The adhesin from Conchiformibius posed a problem of mixed chemistry. Its strands and loops placed greasy side chains among acids, bases and hydroxyl groups, so a binder had to cover nonpolar surface while finding partners for the polar groups it shielded from water.

Target sequence: MMKALKIFSAVALSAGLIASASAATSPINANKITKRANVSYTCQGGKHLTVSYGFNAAGVPVTATARVNGQNRVMRYDLNHSDNVSSFFKDARGYRLGASNIDSRNYRKASVMVTEPNNRIAFKSCMPR

Starting binder, a helical miniprotein of 69 residues: GIEALRELYPYFKKNYKKENLPEMKEVYRYARVMLKRMPKSKENAKKRKFLEDLIMFLMEAIEDLEAQQ

Computed backbone of the complex, before any changes:
């Protein structure tokens, strides 16, 4: 009998806390990069990856740029799919970077993966150096 | 809880196949909720690191296996 079946007992998740954002007090331009930083990674298969991150004044990512298939790919932060667990970036062609949560203070600690438009993983299990 | 996840991680590594995608996705969602609700403290640091590693593994596995026909 598979162990996974015993975990799937749904535990009721209750009661979101209301996060009422009073956004009227913050004129931060979310798309303006105020800090850039590079991180080098060692990935599965001995592959090496360097990602250049851009952050806004609130420390939220704006871009992740990496050389994939011979070209620099500028992937923009995907606000709709990112949360406090994972950060996602994508470009218009379907290149994607997925990571543990990244902000301007913890970016050196996050692991990443890079996926091509055809859903192949170009850089897998990338650990920061 | 987290003890069951510690057994499932090596299980999915050993059983890395499309047939387990539904279970991998369920565990992925469960692990994300656990991590989201777990405070950042010294007491939780090892548990949080394990969950982060498991979540990244499952994200990769799901993407990888879904790309196979």
């Amino acid at each position: 009998m598979m162990k996974a079946l015993k975990i799937f007992s749904a535990v009721a998740l209750s009661a979101g806390l209301i996060a009422s954002a009073s956004a009227a007090t913050s004129p931060i331009n979310a798309n303006k990069i105020t800090k850039r930083a590079n991180v080098s990674y060692t990935c599965q298969g001995g592959k090496h990856l360097t990602v250049s991150y851009g952050f806004n004044a609130a420390g939220v990512p704006v871009t992740a740029t990496a050389r994939v298939n011979g070209q620099n790919r500028v992937m923009r932060y995907d606000l709709n799919h990112s949360d406090n667990v994972s950060s996602f970036f994508k470009d218009a062609r379907g290149y994607r970077l997925g990571a543990s949560n990244i902000d301007s203070r913890n970016y050196r600690k996050a692991s990443v993966m890079v996926t091509e438009p055809n859903n192949r993983i170009a850089f897998k299990s990338c650990m920061p150096r | 809880g987290i003890e069951a996840l510690r057994e499932l991680y090596p299980y999915f590594k050993k059983n890395y196949k499309k047939e387990n995608l539904p279970e991998m996705k369920e565990v992925y969602r469960y692990a994300r909720v656990m991590l989201k609700r777990m405070p950042k403290s010294k007491e939780n640091a090892k548990k949080r690191k394990f969950l982060e590693d498991l979540i990244m593994f499952l994200m990769e596995a799901i993407e990888d296996l879904e790309a196979q026909q």

In the starting model, the binder's second helix met the target loop from Asp83 to Val85, while its third helix crossed strands bearing target Phe88, Arg96, Met113 and Lys124. The binder also touched the target's N-terminal segment. Each candidate carried one or more swaps in the binder and was compared with the parent, the best design up to that point. All structures and effects came from comparing computed models, and none was measured.

## Candidate 1: position 36

For p.Lys36Glu, the predicted verdict was a large setback. The parent's lysine, on the second helix, had rested against target Asn84 and Val85, but with glutamate the binder could not be placed reliably. Target Asp83 lay next door, so repulsion between acids was a plausible cause.

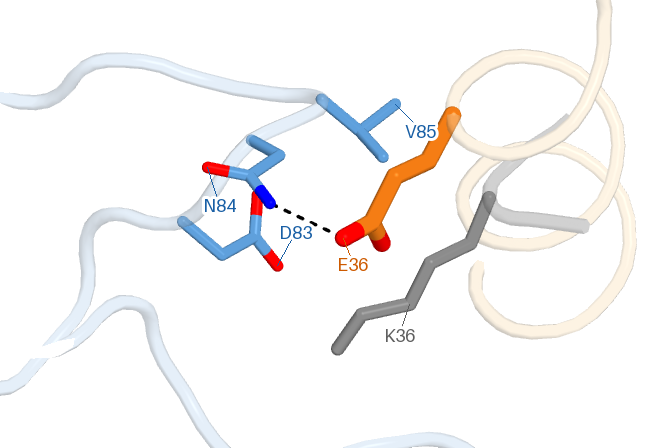
The p.Lys36Glu swap, old side chain in gray and new in orange, with target Asp83, Asn84 and Val85 in blue. The close-ups each come from a single predicted structure, whose polar contacts are dashed; the description keeps to bonds found in a majority of the models.

## Candidate 2: positions 33, 36 and 37

Together, p.Val33Arg, p.Lys36Arg and p.Arg37Glu rendered the binder more potent in the model. Arg36 formed a salt bridge with target Asp83 and a backbone hydrogen bond to target Asn84. Neither Arg33 nor Glu37 held a steady contact, and some packing against target Ile7 and Phe8 disappeared. Arginine's long reach and positive charge offered a likely explanation, though no swap was isolated. All three were carried into the new parent.

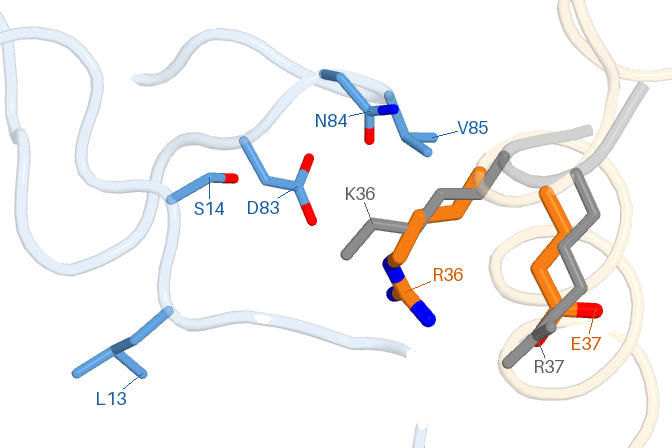
The p.Lys36Arg and p.Arg37Glu swaps, with target Ser14, Asp83, Asn84 and Val85.

## Candidate 3: positions 36, 52 and 67

Assessing p.Arg36Lys, p.Glu52Asp and p.Ala67Leu suggested poorer binding. Lys36 lay against target Val85 without arginine's bonds to the loop. On the third helix, Asp52 only grazed the target, Leu67 added target Arg120 to the existing Asn119 contact, and Glu63 left target Met113. The lost polar bonds may have outweighed the added packing, and the parent stayed.

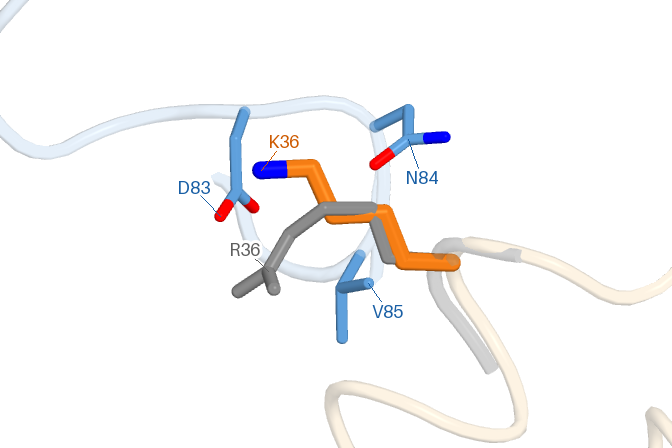
The p.Arg36Lys swap, with target Asp83, Asn84 and Val85.

## Candidate 4: positions 36, 56 and 63

The combination of p.Arg36Lys, p.Met56Arg and p.Glu63Ala was a large predicted setback, leaving no trustworthy arrangement of the complex. In the parent, Met56 had covered target Ala99 and Val112, and Glu63 had paired with target Arg96. Putting charge on a nonpolar patch and deleting an ion pair could each have hurt, as could losing Arg36.

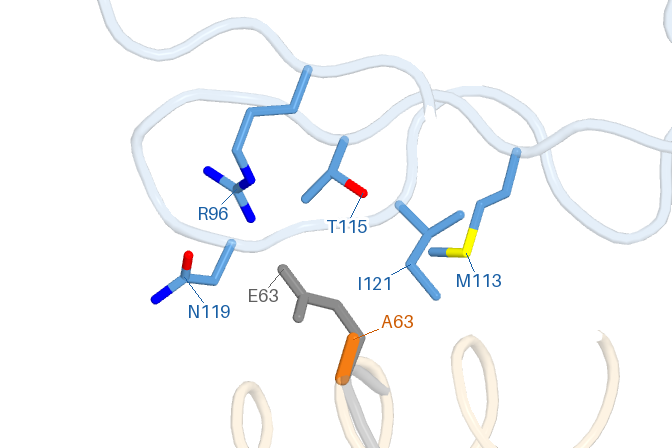
The p.Glu63Ala swap laid onto the parent's pose, with target Arg96, Met113, Thr115 and Ile121.

## Candidate 5: positions 56 and 60

With p.Met56Arg and p.Glu60Asp, the binder was predicted to be far less potent, and its placement became uncertain. Glu60 had hydrogen-bonded to both the side chain and backbone of target Ser125. Aspartate, one carbon shorter, might have fallen short of them, but arginine again faced a greasy patch, so the blame could not be divided.

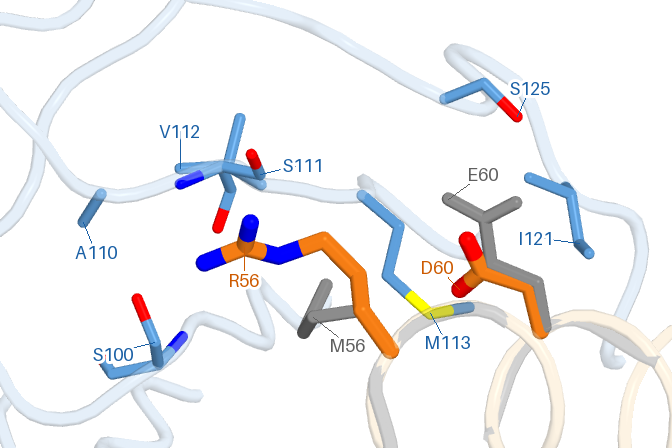
The p.Glu60Asp and p.Met56Arg swaps laid onto the parent's pose, with target Val112, Met113 and Ser125.

## Candidate 6: positions 36 and 64

Modelling p.Arg36Lys with p.Asp64Asn suggested much poorer binding, with no dependable docking. The parent's Asp64 had touched target Ile121 and formed a salt bridge with target Lys124. Asparagine has a similar shape but no charge, so this candidate may have weakened ion pairs on both helices at once.

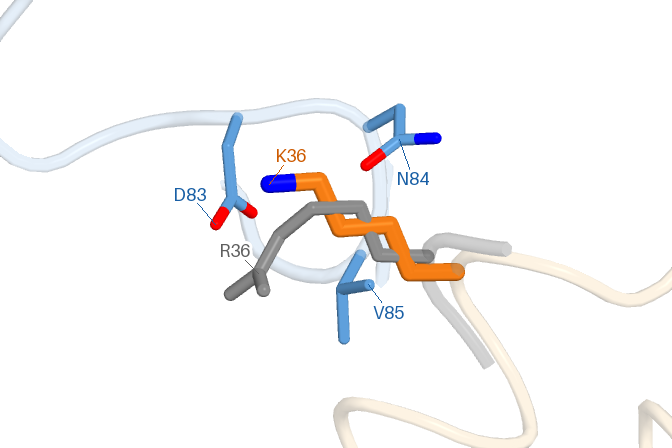
The p.Arg36Lys swap, with target Asp83, Asn84 and Val85.

## Candidate 7: positions 32, 36 and 63

The predicted result of p.Arg32Met, p.Arg36Asp and p.Glu63Met was a severe setback, and the model could not settle on a complex. Arg32 had paired with target Asp83, leaned on Val85 and hydrogen-bonded to Ser86. These swaps removed both arginines facing that aspartate, put an acid near it, and took away target Arg96's partner. Any of these could have contributed.

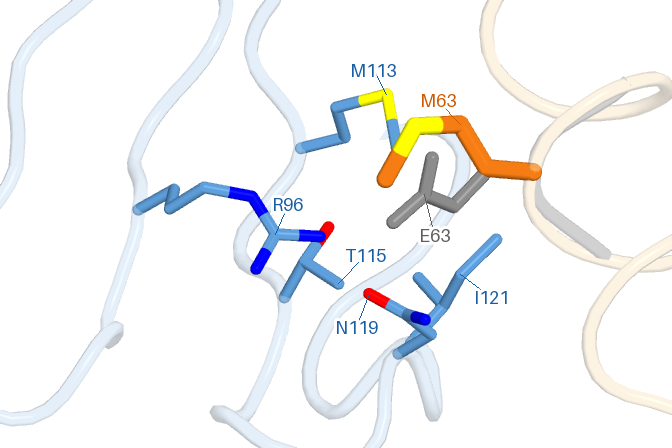
The p.Glu63Met swap laid onto the parent's pose, with target Arg96, Met113, Thr115 and Ile121.

## Candidate 8: positions 32 and 60

Introducing p.Arg32Phe and p.Glu60Asn made the binder far less potent in the prediction, with no reliable fit. Phenylalanine could not supply arginine's polar bonds to target Asp83 and Ser86. Asparagine can hydrogen-bond, but lacks the length and charge that glutamate had brought to target Ser125. Either loss might have been responsible.

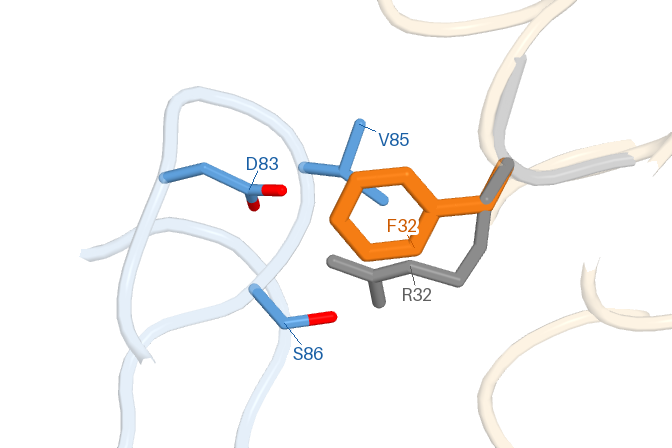
The p.Arg32Phe swap laid onto the parent's pose, with target Asp83, Val85 and Ser86.

## Candidate 9: position 59

Evaluating p.Met59Gln suggested much poorer binding. Glutamine touched target Phe88 and Met113 just as methionine had, but the binder shifted. Its Glu63 traded packing against target Thr115 and Ile121 for a hydrogen bond to Thr115. An amide probably paid a price for leaving water to sit against nonpolar neighbours, a reminder that touching the same residues need not be equally favorable.

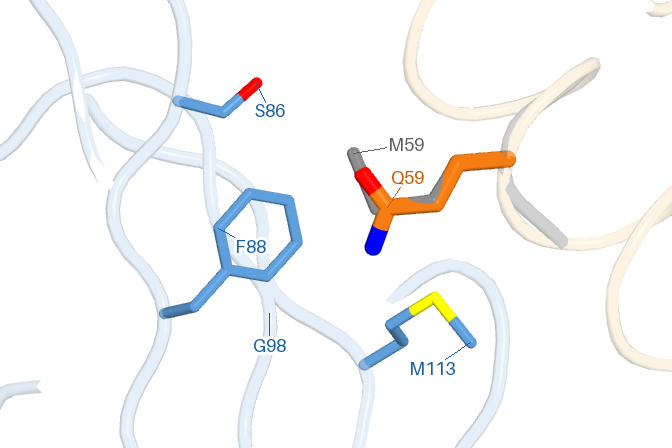
The p.Met59Gln swap, old binder laid onto the new pose, with target Phe88 and Met113.

## Candidate 10: positions 36, 59 and 63

Taken together, p.Arg36Lys, p.Met59Glu and p.Glu63Ala were a predicted setback. The binder shifted, Glu59 kept target Phe88 but lost Met113, and Ala63 retained only target Ile121. Binder Ile55 also left target Val85. Here Lys36 did bond to target Asp83 and Asn84, so lysine could fill that role. A charge on nonpolar surface probably hurt, though the contacts did not explain why this candidate fell less than the glutamine one.

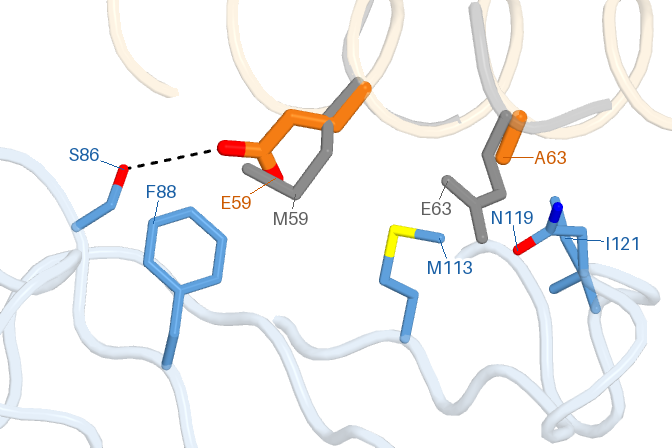
The p.Glu63Ala and p.Met59Glu swaps, old binder laid onto the new pose, with target Phe88, Met113 and Ile121.

## Candidate 11: positions 35, 60 and 63

The swaps p.Leu35Val, p.Glu60Met and p.Glu63Lys left the binder far less potent by prediction, and its position unresolved. Valine shortened a side chain that had reached target Val85, methionine could not reproduce glutamate's bonds to target Ser125, and lysine put positive charge opposite target Arg96. Their separate costs remained unknown.

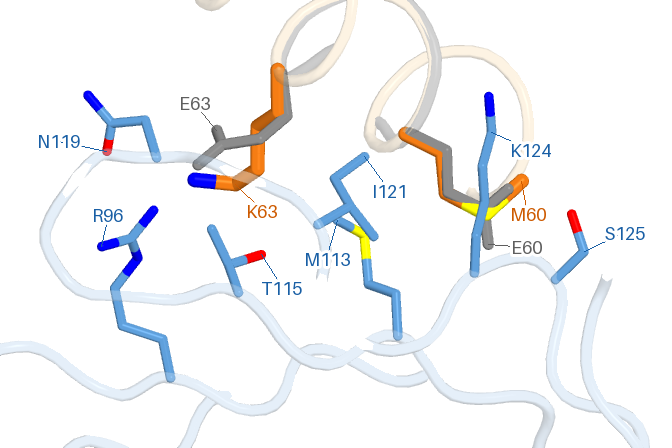
The p.Glu60Met and p.Glu63Lys swaps laid onto the parent's pose, with target Arg96, Met113 and Ser125.

## Candidate 12: positions 35, 40 and 60

Modelling p.Leu35Trp, p.Lys40Met and p.Glu60Ile pointed to much poorer binding, again without a credible complex. Lys40, in a binder loop, had made no lasting contact. The likelier culprits were tryptophan, which may have crowded target Val85, and isoleucine, which offered target Ser125 no side-chain hydrogen bond.

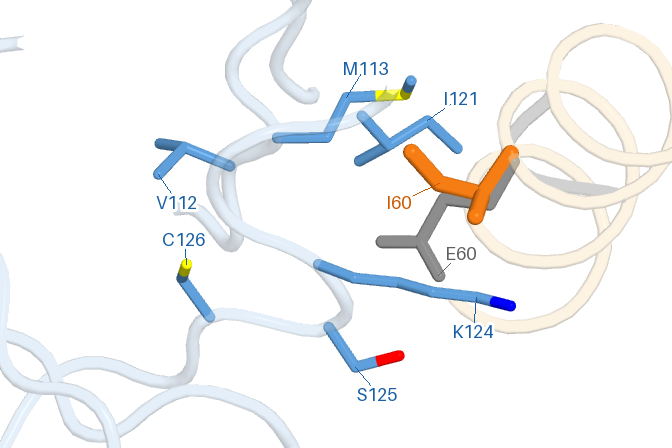
The p.Glu60Ile swap laid onto the parent's pose, with target Met113, Lys124 and Ser125.

## Candidate 13: position 56

For p.Met56Phe, the predicted verdict was an improvement. Methionine had touched target Ala99 and Val112, whereas the ring lay against Ser111 and Val112. The binder shifted, and its Met59 gained contact with target Gly98. A flat, rigid side chain may have covered this patch of small residues better than a flexible one. This candidate became the parent.

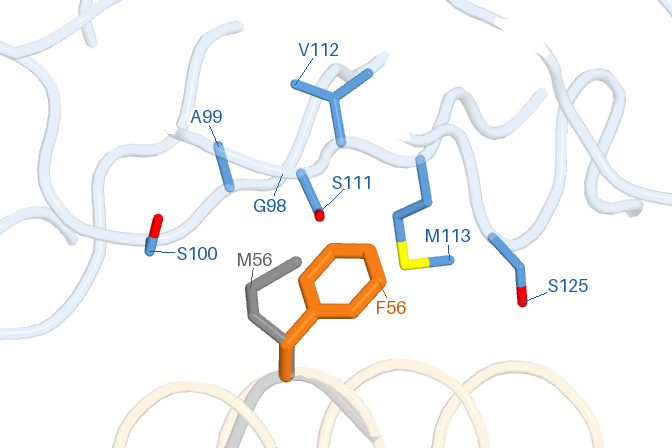
The p.Met56Phe swap, old binder laid onto the new pose, with target Gly98, Ala99, Ser111 and Val112.

## Candidate 14: positions 23, 30 and 32

Combining p.Glu23Gln, p.Tyr30Phe and p.Arg32Ala rendered the binder far less potent in the model, which could no longer place it with confidence. Glu23 and Tyr30 had no persistent target contacts in this parent. Suspicion therefore fell on the loss of Arg32 and its bonds to target Asp83 and Ser86, although that swap was not tested alone.

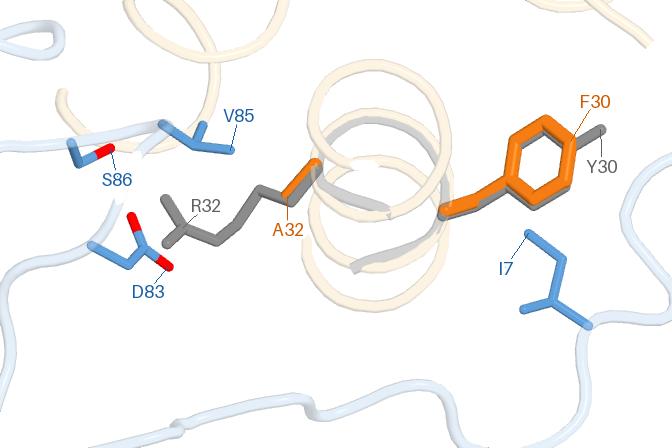
The p.Arg32Ala and p.Tyr30Phe swaps laid onto the parent's pose, with target Ile7, Asp83, Val85 and Ser86.

## Candidate 15: positions 59 and 64

Assessing p.Met59Trp with p.Asp64Glu suggested better binding. Tryptophan kept methionine's contacts with target Phe88, Gly98 and Met113, presumably covering them more broadly. Glu64 preserved the salt bridge to target Lys124 and the contact with Ile121, and its longer chain also lay along that lysine. Binder Glu63 lost touch with target Thr115. Neither swap could be credited alone, and both entered the new parent.

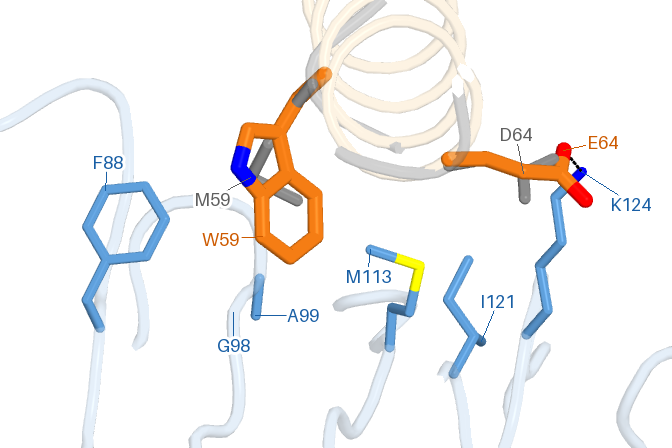
The p.Met59Trp and p.Asp64Glu swaps, with target Phe88, Gly98, Met113, Ile121 and Lys124.

## Candidate 16: positions 56, 60 and 63

The set p.Phe56Ile, p.Glu60Lys and p.Glu63Ile amounted to a large predicted setback, with no convincing docking. It removed the ring over target Val112, replaced target Ser125's hydrogen-bond partner with a positive charge near Lys124, and left target Arg96 without its acid. The damage could have come from any or all of these.

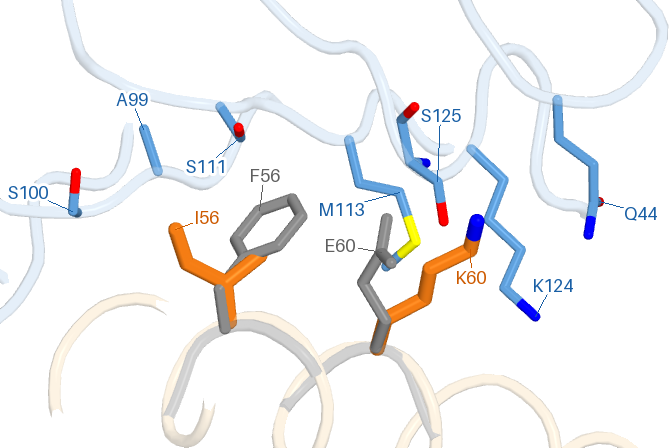
The p.Phe56Ile and p.Glu60Lys swaps laid onto the parent's pose, with target Ser111, Lys124 and Ser125.

## Candidate 17: position 28

On its own, p.Tyr28Phe made the binder less potent in the prediction. Tyrosine, on the second helix, had only brushed target Ser86, and phenylalanine made no steady contact. The missing hydroxyl evidently mattered to the model, but so faint a contact did not explain why. Tyrosine was retained.

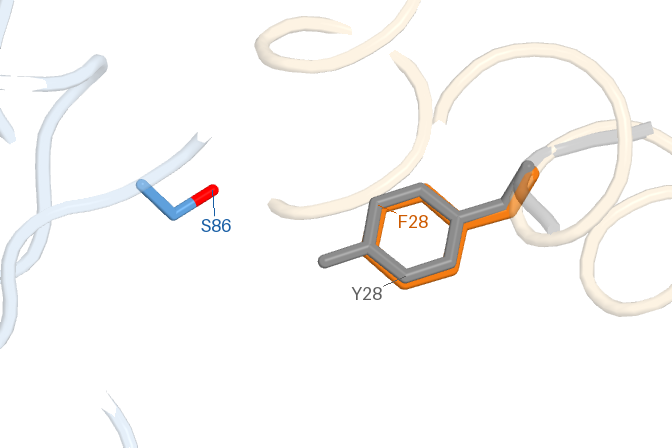
The p.Tyr28Phe swap, with target Ser86.

## Candidate 18: position 63

Evaluating p.Glu63Asp suggested much poorer binding. Aspartate still touched target Met113 but lost the salt bridge with Arg96. Since the charge was unchanged, the shorter reach was the likely cause. That may not have been the whole story, because candidate 10 also lacked this bridge and fell less, albeit from a different parent.

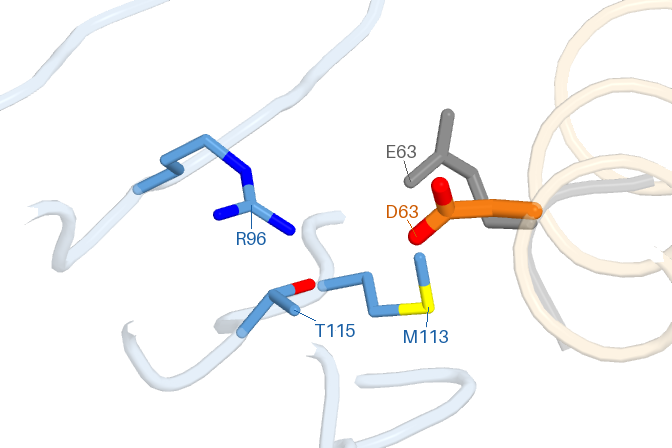
The p.Glu63Asp swap, with target Arg96, Met113 and Thr115.

## Candidate 19: position 60

For p.Glu60Ala, the predicted verdict was a large setback. Alanine kept contact with target Met113 but lost the packing against Lys124 and Ser125, along with the hydrogen bonds to that serine. This single swap showed that the model depended on Glu60, probably for its reach and its carboxylate, consistent with every earlier replacement there.

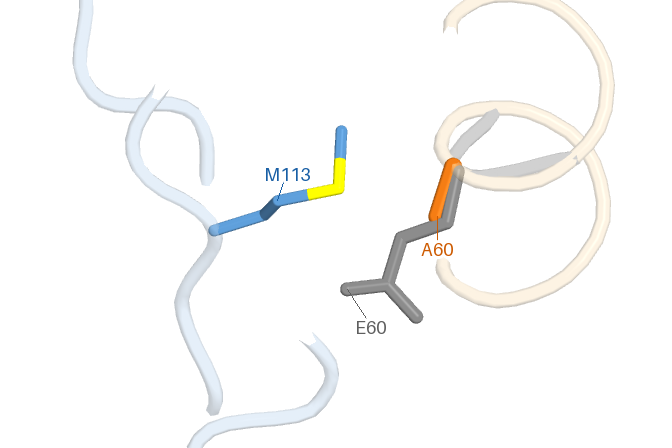
The p.Glu60Ala swap, old binder laid onto the new pose, with target Met113.

## The final design and what the target wants

Candidate 15 was the best overall, with a confidently modelled interface and far better predicted binding than the start. It carried p.Val33Arg, p.Lys36Arg, p.Arg37Glu, p.Met56Phe, p.Met59Trp and p.Asp64Glu.

Final sequence: GIEALRELYPYFKKNYKKENLPEMKEVYRYARRMLREMPKSKENAKKRKFLEDLIFFLWEAIEELEAQQ

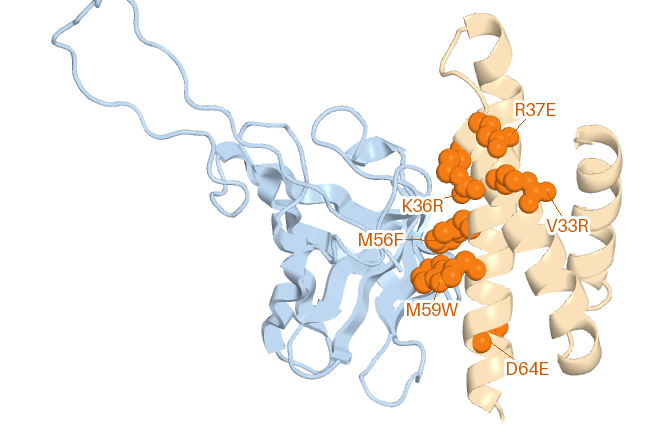
The final complex, target in pale blue and binder in pale orange, with side chains that differ from the start as orange spheres.

The predictions favored a nonpolar centre on the binder's third helix, with phenylalanine at 56 against target Ser111 and Val112, and tryptophan at 59 over target Phe88, Gly98 and Met113. Around it they favored long acids: Glu60 for target Ser125, Glu63 for target Arg96 and, less certainly, Glu64 for target Lys124.

On the second helix, they favored Arg32 facing target Asp83 and Ser86, and the retention of Tyr28. Binder Leu35 and Ile55 supplied packing against target Val85. Arginine was the preferred choice at 36, though it made no steady contact in the final model.

The changes to avoid, by these predictions, were an acid at 36, polar or charged side chains at 56 and 59, and any shortening, neutralizing or charge reversal of the glutamates at 60 and 63.